The target is the transcriptional repressor MprA.

Target sequence: MTDVTQDLTVDALIDAYRRFRLADSAMTLRIRSETGMSDNEIAIVRYLLHERDEDHDVKPSEIARHLDISSASTTALLDRLERSGMVERISHPTDRRSILIAATPAAEAAVASTLEAFETRLHDLSAALDPDARATVVSYLAALTEAADAIGTPRS

Starting binder sequence: HGEEDEEERERALRRLRFMKAFAKFILKILYAKLIILREEADRKRDDDDDDDDDDDDDERERNNRLRYYAYKGIRKIYRLLRAIDEREFALEQ

Predicted complex (target, then binder):
């Protein structure tokens, strides 16, 4: 006989996780609809804004690696983003071979209002957890990430 | 605790809010500079003149350098704004 209390708490956790995934997907679709950007274009802008906040220069090769896409695909995405005014290519002043990618003020305006609002809420929600609860959530999310990476890669 | 602690906290909050407003003003100046520099770069490219003057090459390199450092300045302003927001949040608890 299954423990009814244990089943209810496990089911509630799984349901909460699935609900969040649906909400996150819906939020991403709203950004795509509002901006006309593809999922990969949004991902590039998000990555650029994150690296800006970390005070990091970003090269196209780092974008390709982060998104796990080819250099040719990266170039095509950057060309479209530059044409729409979302990114800018800038030569490094002391290493002339290096091309750096920057998110423009237009990219900030296009995506940051929605994404940064959620990031602020995420920070506040995380800070409101007590330390033990936060550590447990970190461990759980790390385990989920590892599990997803193992299944989502090569078919055996 | 007490009135002096509350007054000190209020002074700290006012100072942080002033610093935030000033940082946002500087950010707007940097954005305006980028727009101007971008328009100058586009104008030069559109003219695509056969004027192979070394001064034109120096001007393009100067424009790129100015844009690079403007973006670098913007990154530092965002780091400052984040630090201010964190301090503000802590004081408001």
């Amino acid at each position: 006989m299954t423990d009814v209390t244990q089943d209810l708490t496990v089911d509630a956790l799984i349901d909460a996780y699935r609900r969040f995934r649906l909400a996150d997907s819906a939020m991403t679709l709203r950004i795509r609809s509002e901006t006309g950007m593809s999922d990969n274009e949004i991902a590039i802008v998000r990555y650029l804004l994150h690296e800006r906040d970390e005070d990091h220069d970003v090269k196209p090769s780092e974008i390709a690696r982060h998104l796990d896409i080819s250099s040719a695909s990266t170039t095509a995405l950057l060309d479209r983003l530059e044409r729409s005014g979302m990114v800018e290519r800038i030569s490094h002043p002391t290493d002339r071979r290096s091309i750096l990618i920057a998110a423009t003020p237009a990219a900030e305006a296009a995506v940051a209002s929605t994404l940064e609002a959620f990031e602020t809420r995420l920070h506040d929600l995380s800070a409101a957890l007590d330390p033990d609860a936060r550590a447990t959530v970190v461990s759980y999310l790390a385990a989920l990430t590892e599990a997803a990476d193992a299944i989502g890669t090569p078919r055996s | 605790h007490g009135e002096e602690d509350e007054e000190e906290r209020e002074r700290a909050l006012r100072r942080l809010r002033f610093m935030k407003a000033f940082a946002k003003f500087i950010l707007k100046i940097l954005y305006a500079k980028l727009i101007i520099l971008r328009e100058e770069a586009d104008r030069k490219r559109d003219d695509d003149d056969d004027d192979d003057d070394d001064d034109d090459d120096d001007e393009r390199e100067r424009n790129n350098r100015l844009r690079y450092y403007a973006y670098k300045g913007i990154r530092k302003i965002y780091r400052l704004l984040r630090a201010i927001d964190e301090r503000e949040f802590a004081l408001e608890q």

Every structure and binding effect described here is a computed prediction, not a measurement.

Problem: Does N64T make this binder stickier to the target?

Solution: No, it is predicted to be less sticky. Asn64, on the binder's second helix, rests against the target's Ser91 and hydrogen-bonds to its backbone. Threonine keeps the touch but loses the bond, probably because its hydroxyl has less reach than the asparagine amide. The starting sequence remains the working design.

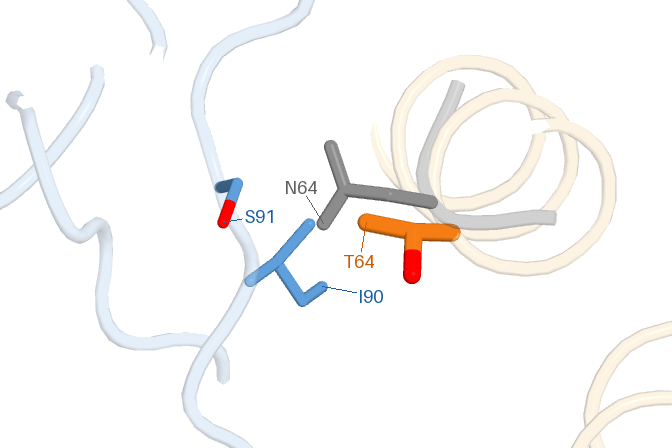
N64T near the target's Ile90 and Ser91, with the old side chain in gray, the new one in orange and target residues in blue. Here and below, any dashes link polar atoms that lie close in one sampled model; the text counts only contacts that most of the models share.

Problem: Should R65K be considered a gain-of-binding variant?

Solution: No, predicted binding is neutral. The binder's Arg65 only grazes Pro93 in a target loop. Lysine sits more firmly against that ring, but exchanging one long, positive side chain for another seems to matter little. Arg65 stays.

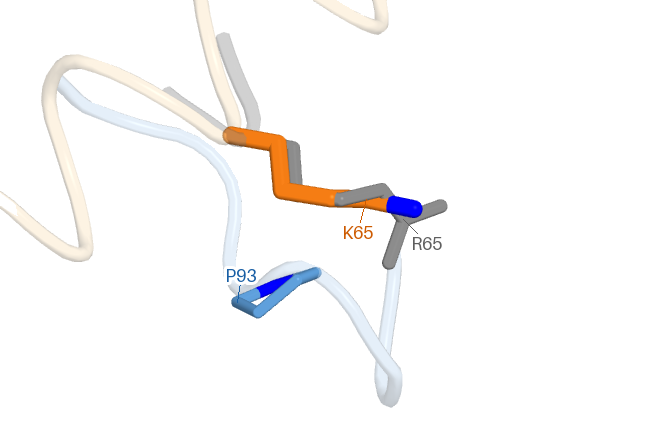
R65K beside the target's Pro93.

Problem: After R67G+Y78D, how well does this binder bind?

Solution: Far less well than before, the prediction says. In the working design, Arg67 forms a salt bridge with the target's Glu88, while Tyr78 leans on the target's Arg52 and hydrogen-bonds to its Glu108. The mutant has no reliably modelled placement, so its contacts are unknown. Glycine cannot form the bridge, and aspartate might repel Glu108, but the two effects cannot be separated. Neither mutation is kept.

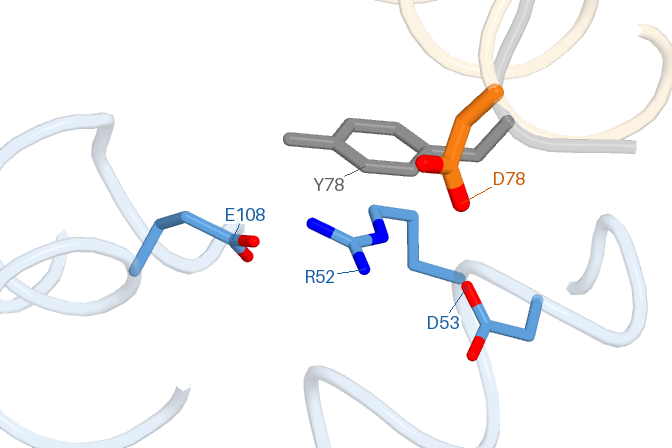
Y78D, with the mutant overlaid on the earlier design's pose, near the target's Arg52, Asp53 and Glu108.

Problem: Does Y31L+F89W make this binder stickier to the target?

Solution: No, it is modelled as less sticky. On the binder's first helix, Leu31 lies against the target's Pro105, as Tyr31 does. On the second, Phe89 has no consistent partner, and tryptophan merely brushes the target's Ala127. These contacts do not explain the decline or show which mutation causes it. Both are dropped.

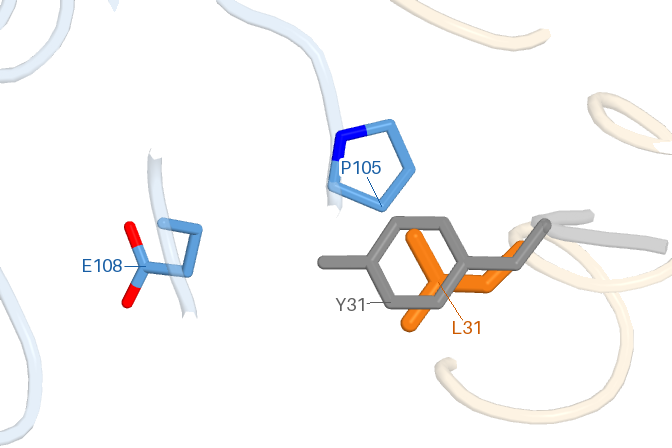
Y31L near the target's Pro105 and Glu108.

Problem: Should Y78K be considered a gain-of-binding variant?

Solution: Yes, it is predicted to gain binding. At binder position 78, lysine turns tyrosine's hydrogen bond with the target's Glu108 into a salt bridge. It still lies against the target's Arg52, so attraction to the acid apparently outweighs the nearby like charge. The binder's Tyr31 also gains a hydrogen bond to Glu108, and its Lys72 a bridge to the target's Asp57, while its Arg82 gives up a bridge to the target's Glu54 and settles against Asp53. Y78K enters the working design.

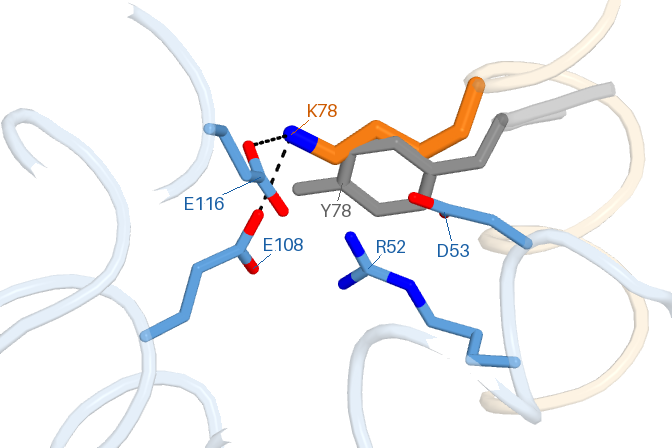
Y78K among the target's Arg52, Asp53, Glu108 and Glu116.

Problem: After Y71I+R82K, how well does this binder bind?

Solution: Probably much less well than before, and no dependable bound structure emerges. In the working design, Tyr71 covers the target's Glu88, Ile90, Ala102 and Thr104 and hydrogen-bonds to Glu88. The binder's Arg82 holds the target's Asp53 through a salt bridge and a backbone hydrogen bond. Isoleucine has neither a ring nor a polar group, and lysine offers fewer bonding directions than arginine, so either could contribute. Both are discarded.

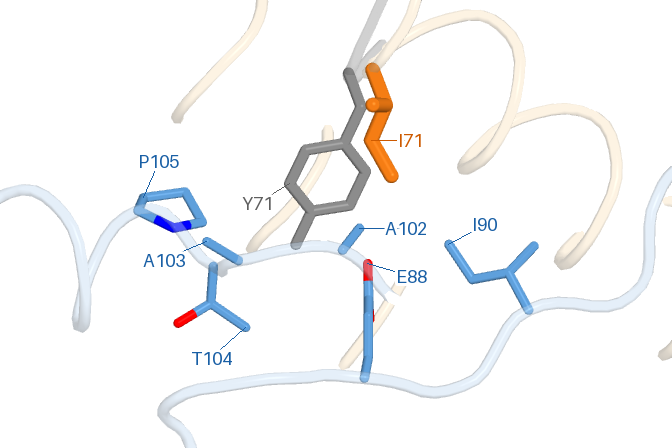
Y71I near the target's Glu88, Ile90, Ala102 and Thr104.

Problem: Does R75K+E86L make this binder stickier to the target?

Solution: No, it is predicted to be far less sticky. The binder's Arg75 bridges to the target's Asp55 and Asp57 and hydrogen-bonds to the backbone of His56. Lysine loses all three links, though it still rests on the target's Arg52 and Asp55, and the binder's Lys72 picks up a bridge to Asp55. Leu86 reaches the target's His123, where Glu86 has no lasting contact. Neither mutation can be blamed individually, and neither is kept.

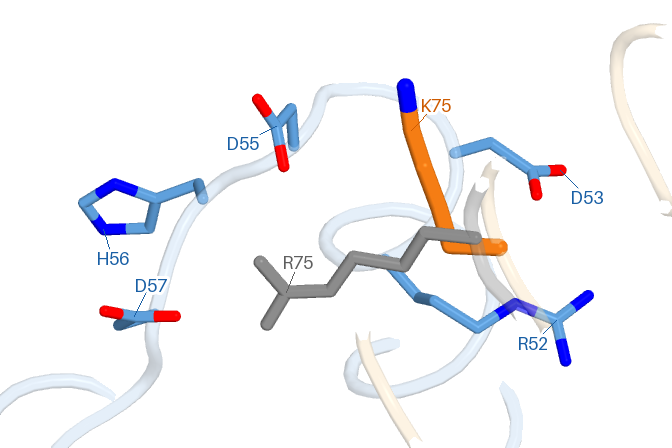
R75K beside the target's Arg52, Asp55, His56 and Asp57.

Problem: Should R75G be considered a gain-of-binding variant?

Solution: Yes, in the model it gains binding. Glycine gives up the same three links and only skims the target's Arg52 and Asp53, so losing those links is unlikely to explain the previous mutant by itself. The binder's Lys78 and Arg82 also lose contacts, but its Arg38, Tyr68 and Tyr69 now lie against the target's Thr104, Asp57 and Pro93, respectively. Removing a long side chain may let the helices seat more comfortably. R75G is carried forward.

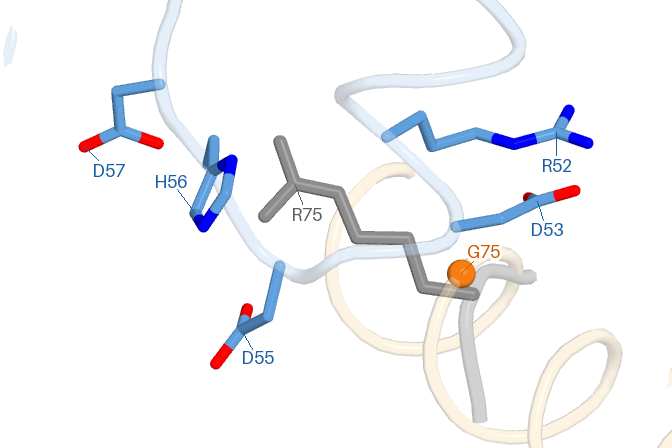
R75G beside the target's Arg52, Asp53, Asp55, His56 and Asp57.

Problem: After R67N, how well does this binder bind?

Solution: Probably less well than before. The binder's salt bridge from position 67 to the target's Glu88 becomes a hydrogen bond from a shorter, uncharged side chain. The binder's Tyr71 also loses its hold on Glu88, and new contacts elsewhere do not compensate. This acid appears to favor a long, positive partner at 67, so arginine stays.

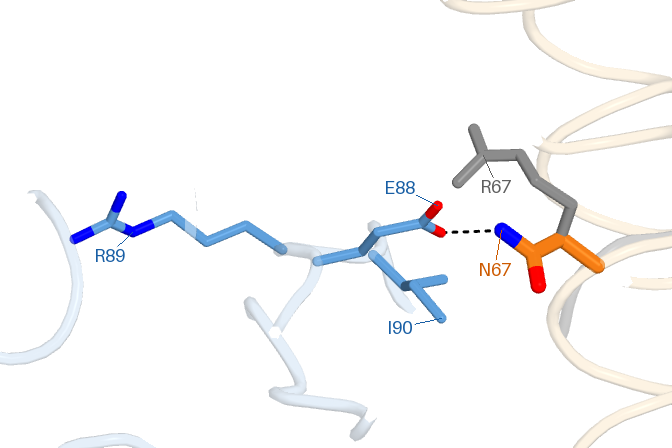
R67N near the target's Glu88, Arg89 and Ile90.

Problem: Does R38E make this binder stickier to the target?

Solution: No, it is predicted to be about equally sticky. Arg38, on the binder's first helix, also bridges to the target's Glu88. Glutamate still touches Glu88 and Thr104 but puts like charges together, and the binder's Tyr71 loses its contacts with Glu88 and Ile90. New packing, including binder Ile35 on target Pro105, may offset this. The bridge from position 38 seems dispensable, though the mutation is not adopted.

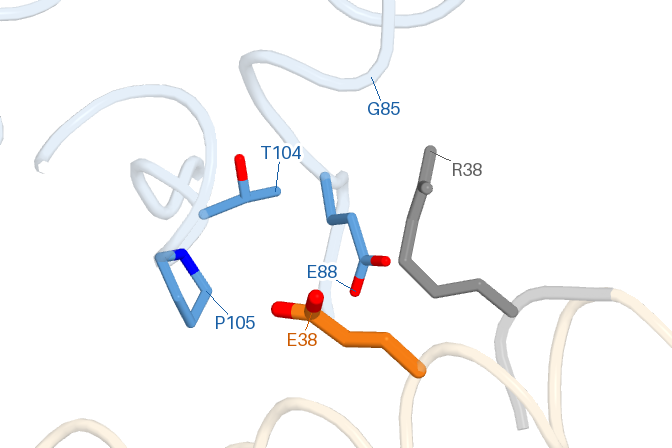
R38E near the target's Gly85, Glu88, Thr104 and Pro105.

Problem: Should Y69W be considered a gain-of-binding variant?

Solution: No, computed binding is neutral. The binder's Tyr69 rests on the target's Pro93, whereas the larger tryptophan only grazes it. Extra ring surface appears to find no use here, and Tyr69 stays.

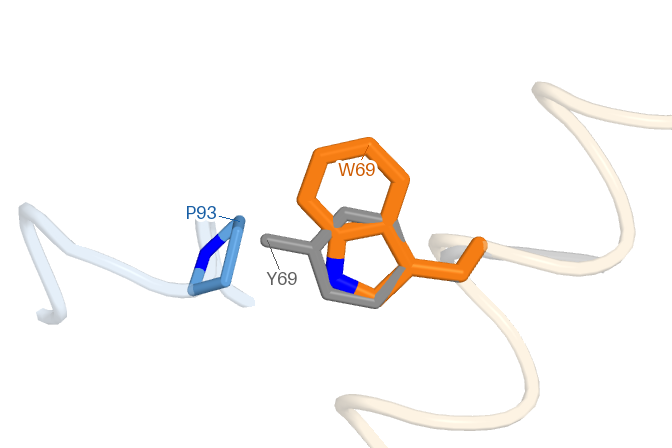
Y69W beside the target's Pro93.

Problem: After R79A, how well does this binder bind?

Solution: Probably about as well as before. Alanine loses the hydrogen bond from the binder's Arg79 to the backbone of the target's Asp53. The binder's Arg82 gains a salt bridge to that same aspartate, which may make up the difference. The working design is unchanged.

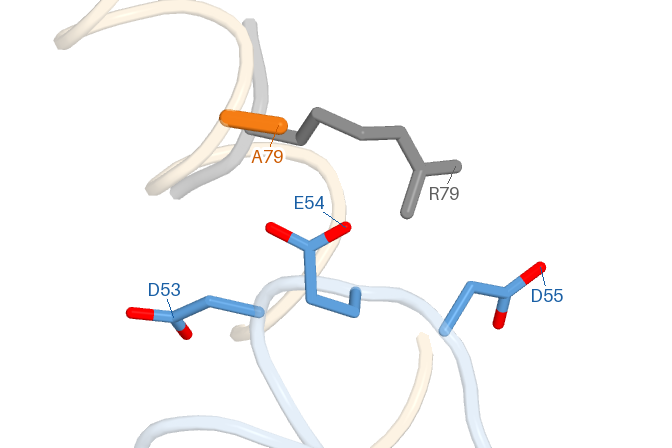
R79A near the target's Asp53, Glu54 and Asp55.

Problem: Does Y69H make this binder stickier to the target?

Solution: No, it is modelled as about equally sticky. Histidine at binder position 69 loses the contact with the target's Pro93 and finds no regular replacement. Together with the tryptophan result, this suggests that the contact contributes little. Tyrosine is retained.

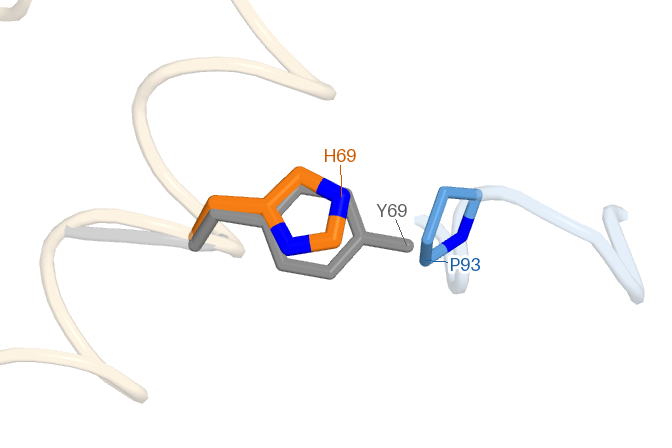
Y69H beside the target's Pro93.

Problem: Should Y71H be considered a gain-of-binding variant?

Solution: No, predicted binding is neutral. Histidine covers less of the target than the binder's Tyr71, packing only against Ala102, but preserves the hydrogen bond to Glu88. A smaller polar ring apparently suffices. Isoleucine lacks those features, although its pairing with R82K prevents a clean comparison. Tyr71 stays.

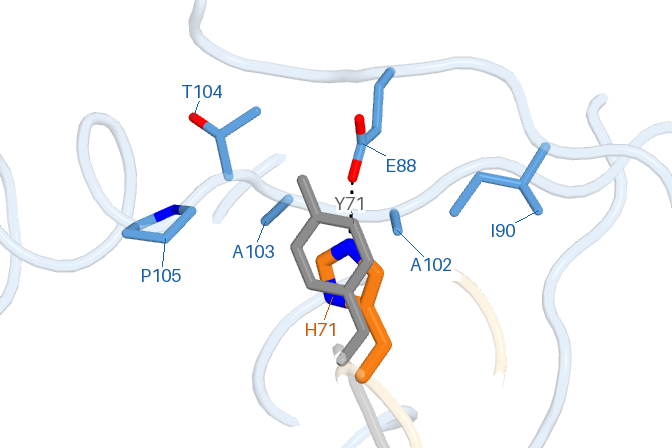
Y71H near the target's Glu88, Ile90, Ala102 and Thr104.

Problem: After R38L+R65D, how well does this binder bind?

Solution: Probably better than before. At binder position 38, leucine trades arginine's contacts with the target's Glu88 and Thr104 for nonpolar packing on Pro105, where the binder's Ile35 joins it. At position 65, aspartate lies against the target's Pro93 and forms a salt bridge with Arg96, an option closed to arginine or lysine. The binder's Arg67 also nestles against Glu88. Either mutation could supply the gain, and both enter the working design.

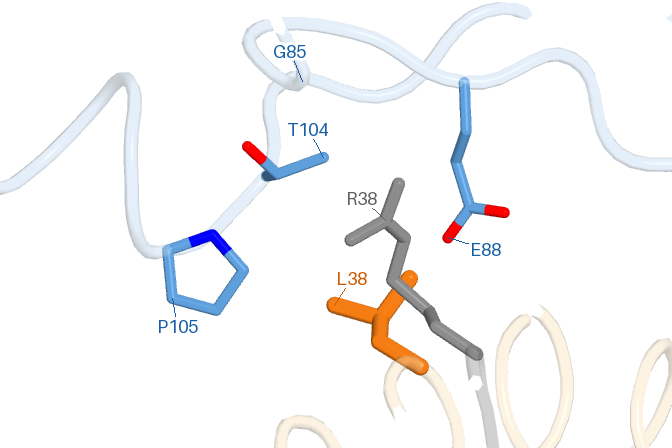
R38L near the target's Gly85, Glu88, Thr104 and Pro105.

Problem: Does Y31F make this binder stickier to the target?

Solution: No, it is expected to be about equally sticky. Phenylalanine loses the hydrogen bond from the binder's Tyr31 to the target's Glu108 but still packs against Pro105 and Glu108. The hydroxyl therefore seems optional when the ring is present. Tyr31 remains.

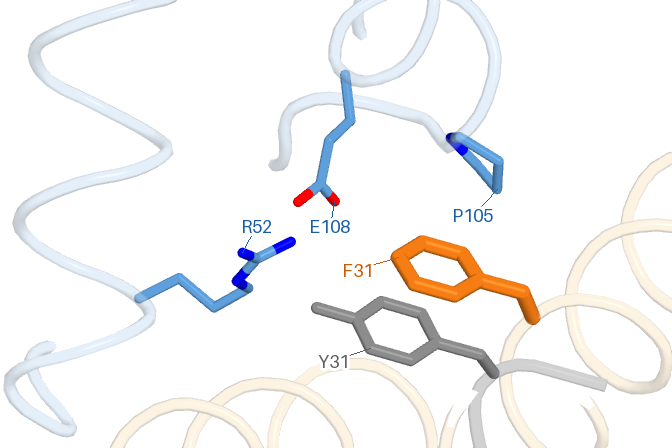
Y31F near the target's Arg52, Pro105 and Glu108.

Problem: Should I35T be considered a gain-of-binding variant?

Solution: No, modelled binding is neutral. The smaller, more polar threonine loses the contact between the binder's Ile35 and the target's Pro105. Binder residues 31, 34 and 38 also surround that proline in the working design, which may make one contact expendable. Ile35 stays.

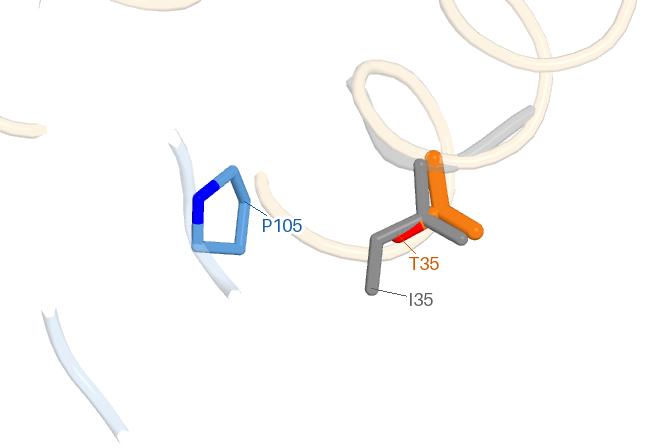
I35T beside the target's Pro105.

The best design overall carries R38L+R65D+R75G+Y78K and is predicted to bind far better than the starting sequence.

Final binder sequence: HGEEDEEERERALRRLRFMKAFAKFILKILYAKLIILLEEADRKRDDDDDDDDDDDDDERERNNDLRYYAYKGIGKIKRLLRAIDEREFALEQ

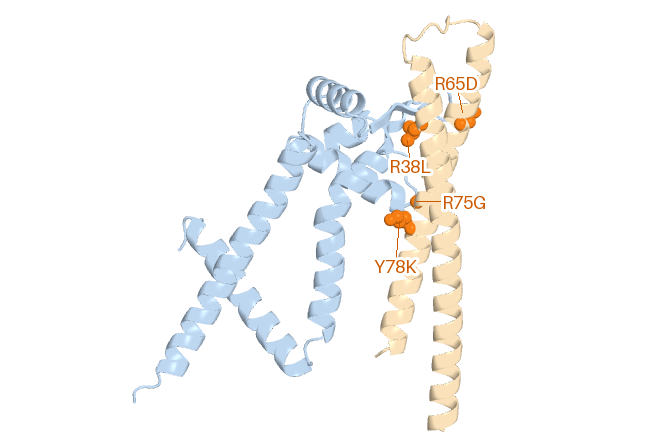
The final complex, with the target in pale blue, the binder in pale orange and side chains that differ from the start as orange spheres.

The predictions favor a binder whose second helix meets the target's strands and loops with well-placed polar groups: Asn64 for the backbone of Ser91, Arg67 for Glu88 and Lys78 for Glu108. Binder position 71 suits a polar ring, tyrosine or histidine, and position 75 does better with glycine than arginine. The binder's Tyr68 spans the target's Asp57, Ile90, His92, Pro93 and Leu100, though no mutant tests it. Nonpolar Leu38 beside the target's Pro105 and acidic Asp65 beside its Arg96 are favored as a pair.

Binder positions 35, 69 and 79 tolerate the substitutions tried, and position 31 accepts tyrosine or phenylalanine. The predictions argue against threonine at 64, asparagine at 67, and the combinations R67G+Y78D, Y31L+F89W, Y71I+R82K and R75K+E86L. They also caution against valuing every salt bridge equally, since the one from position 67 appears to matter while those from 38 and 75 can be given up.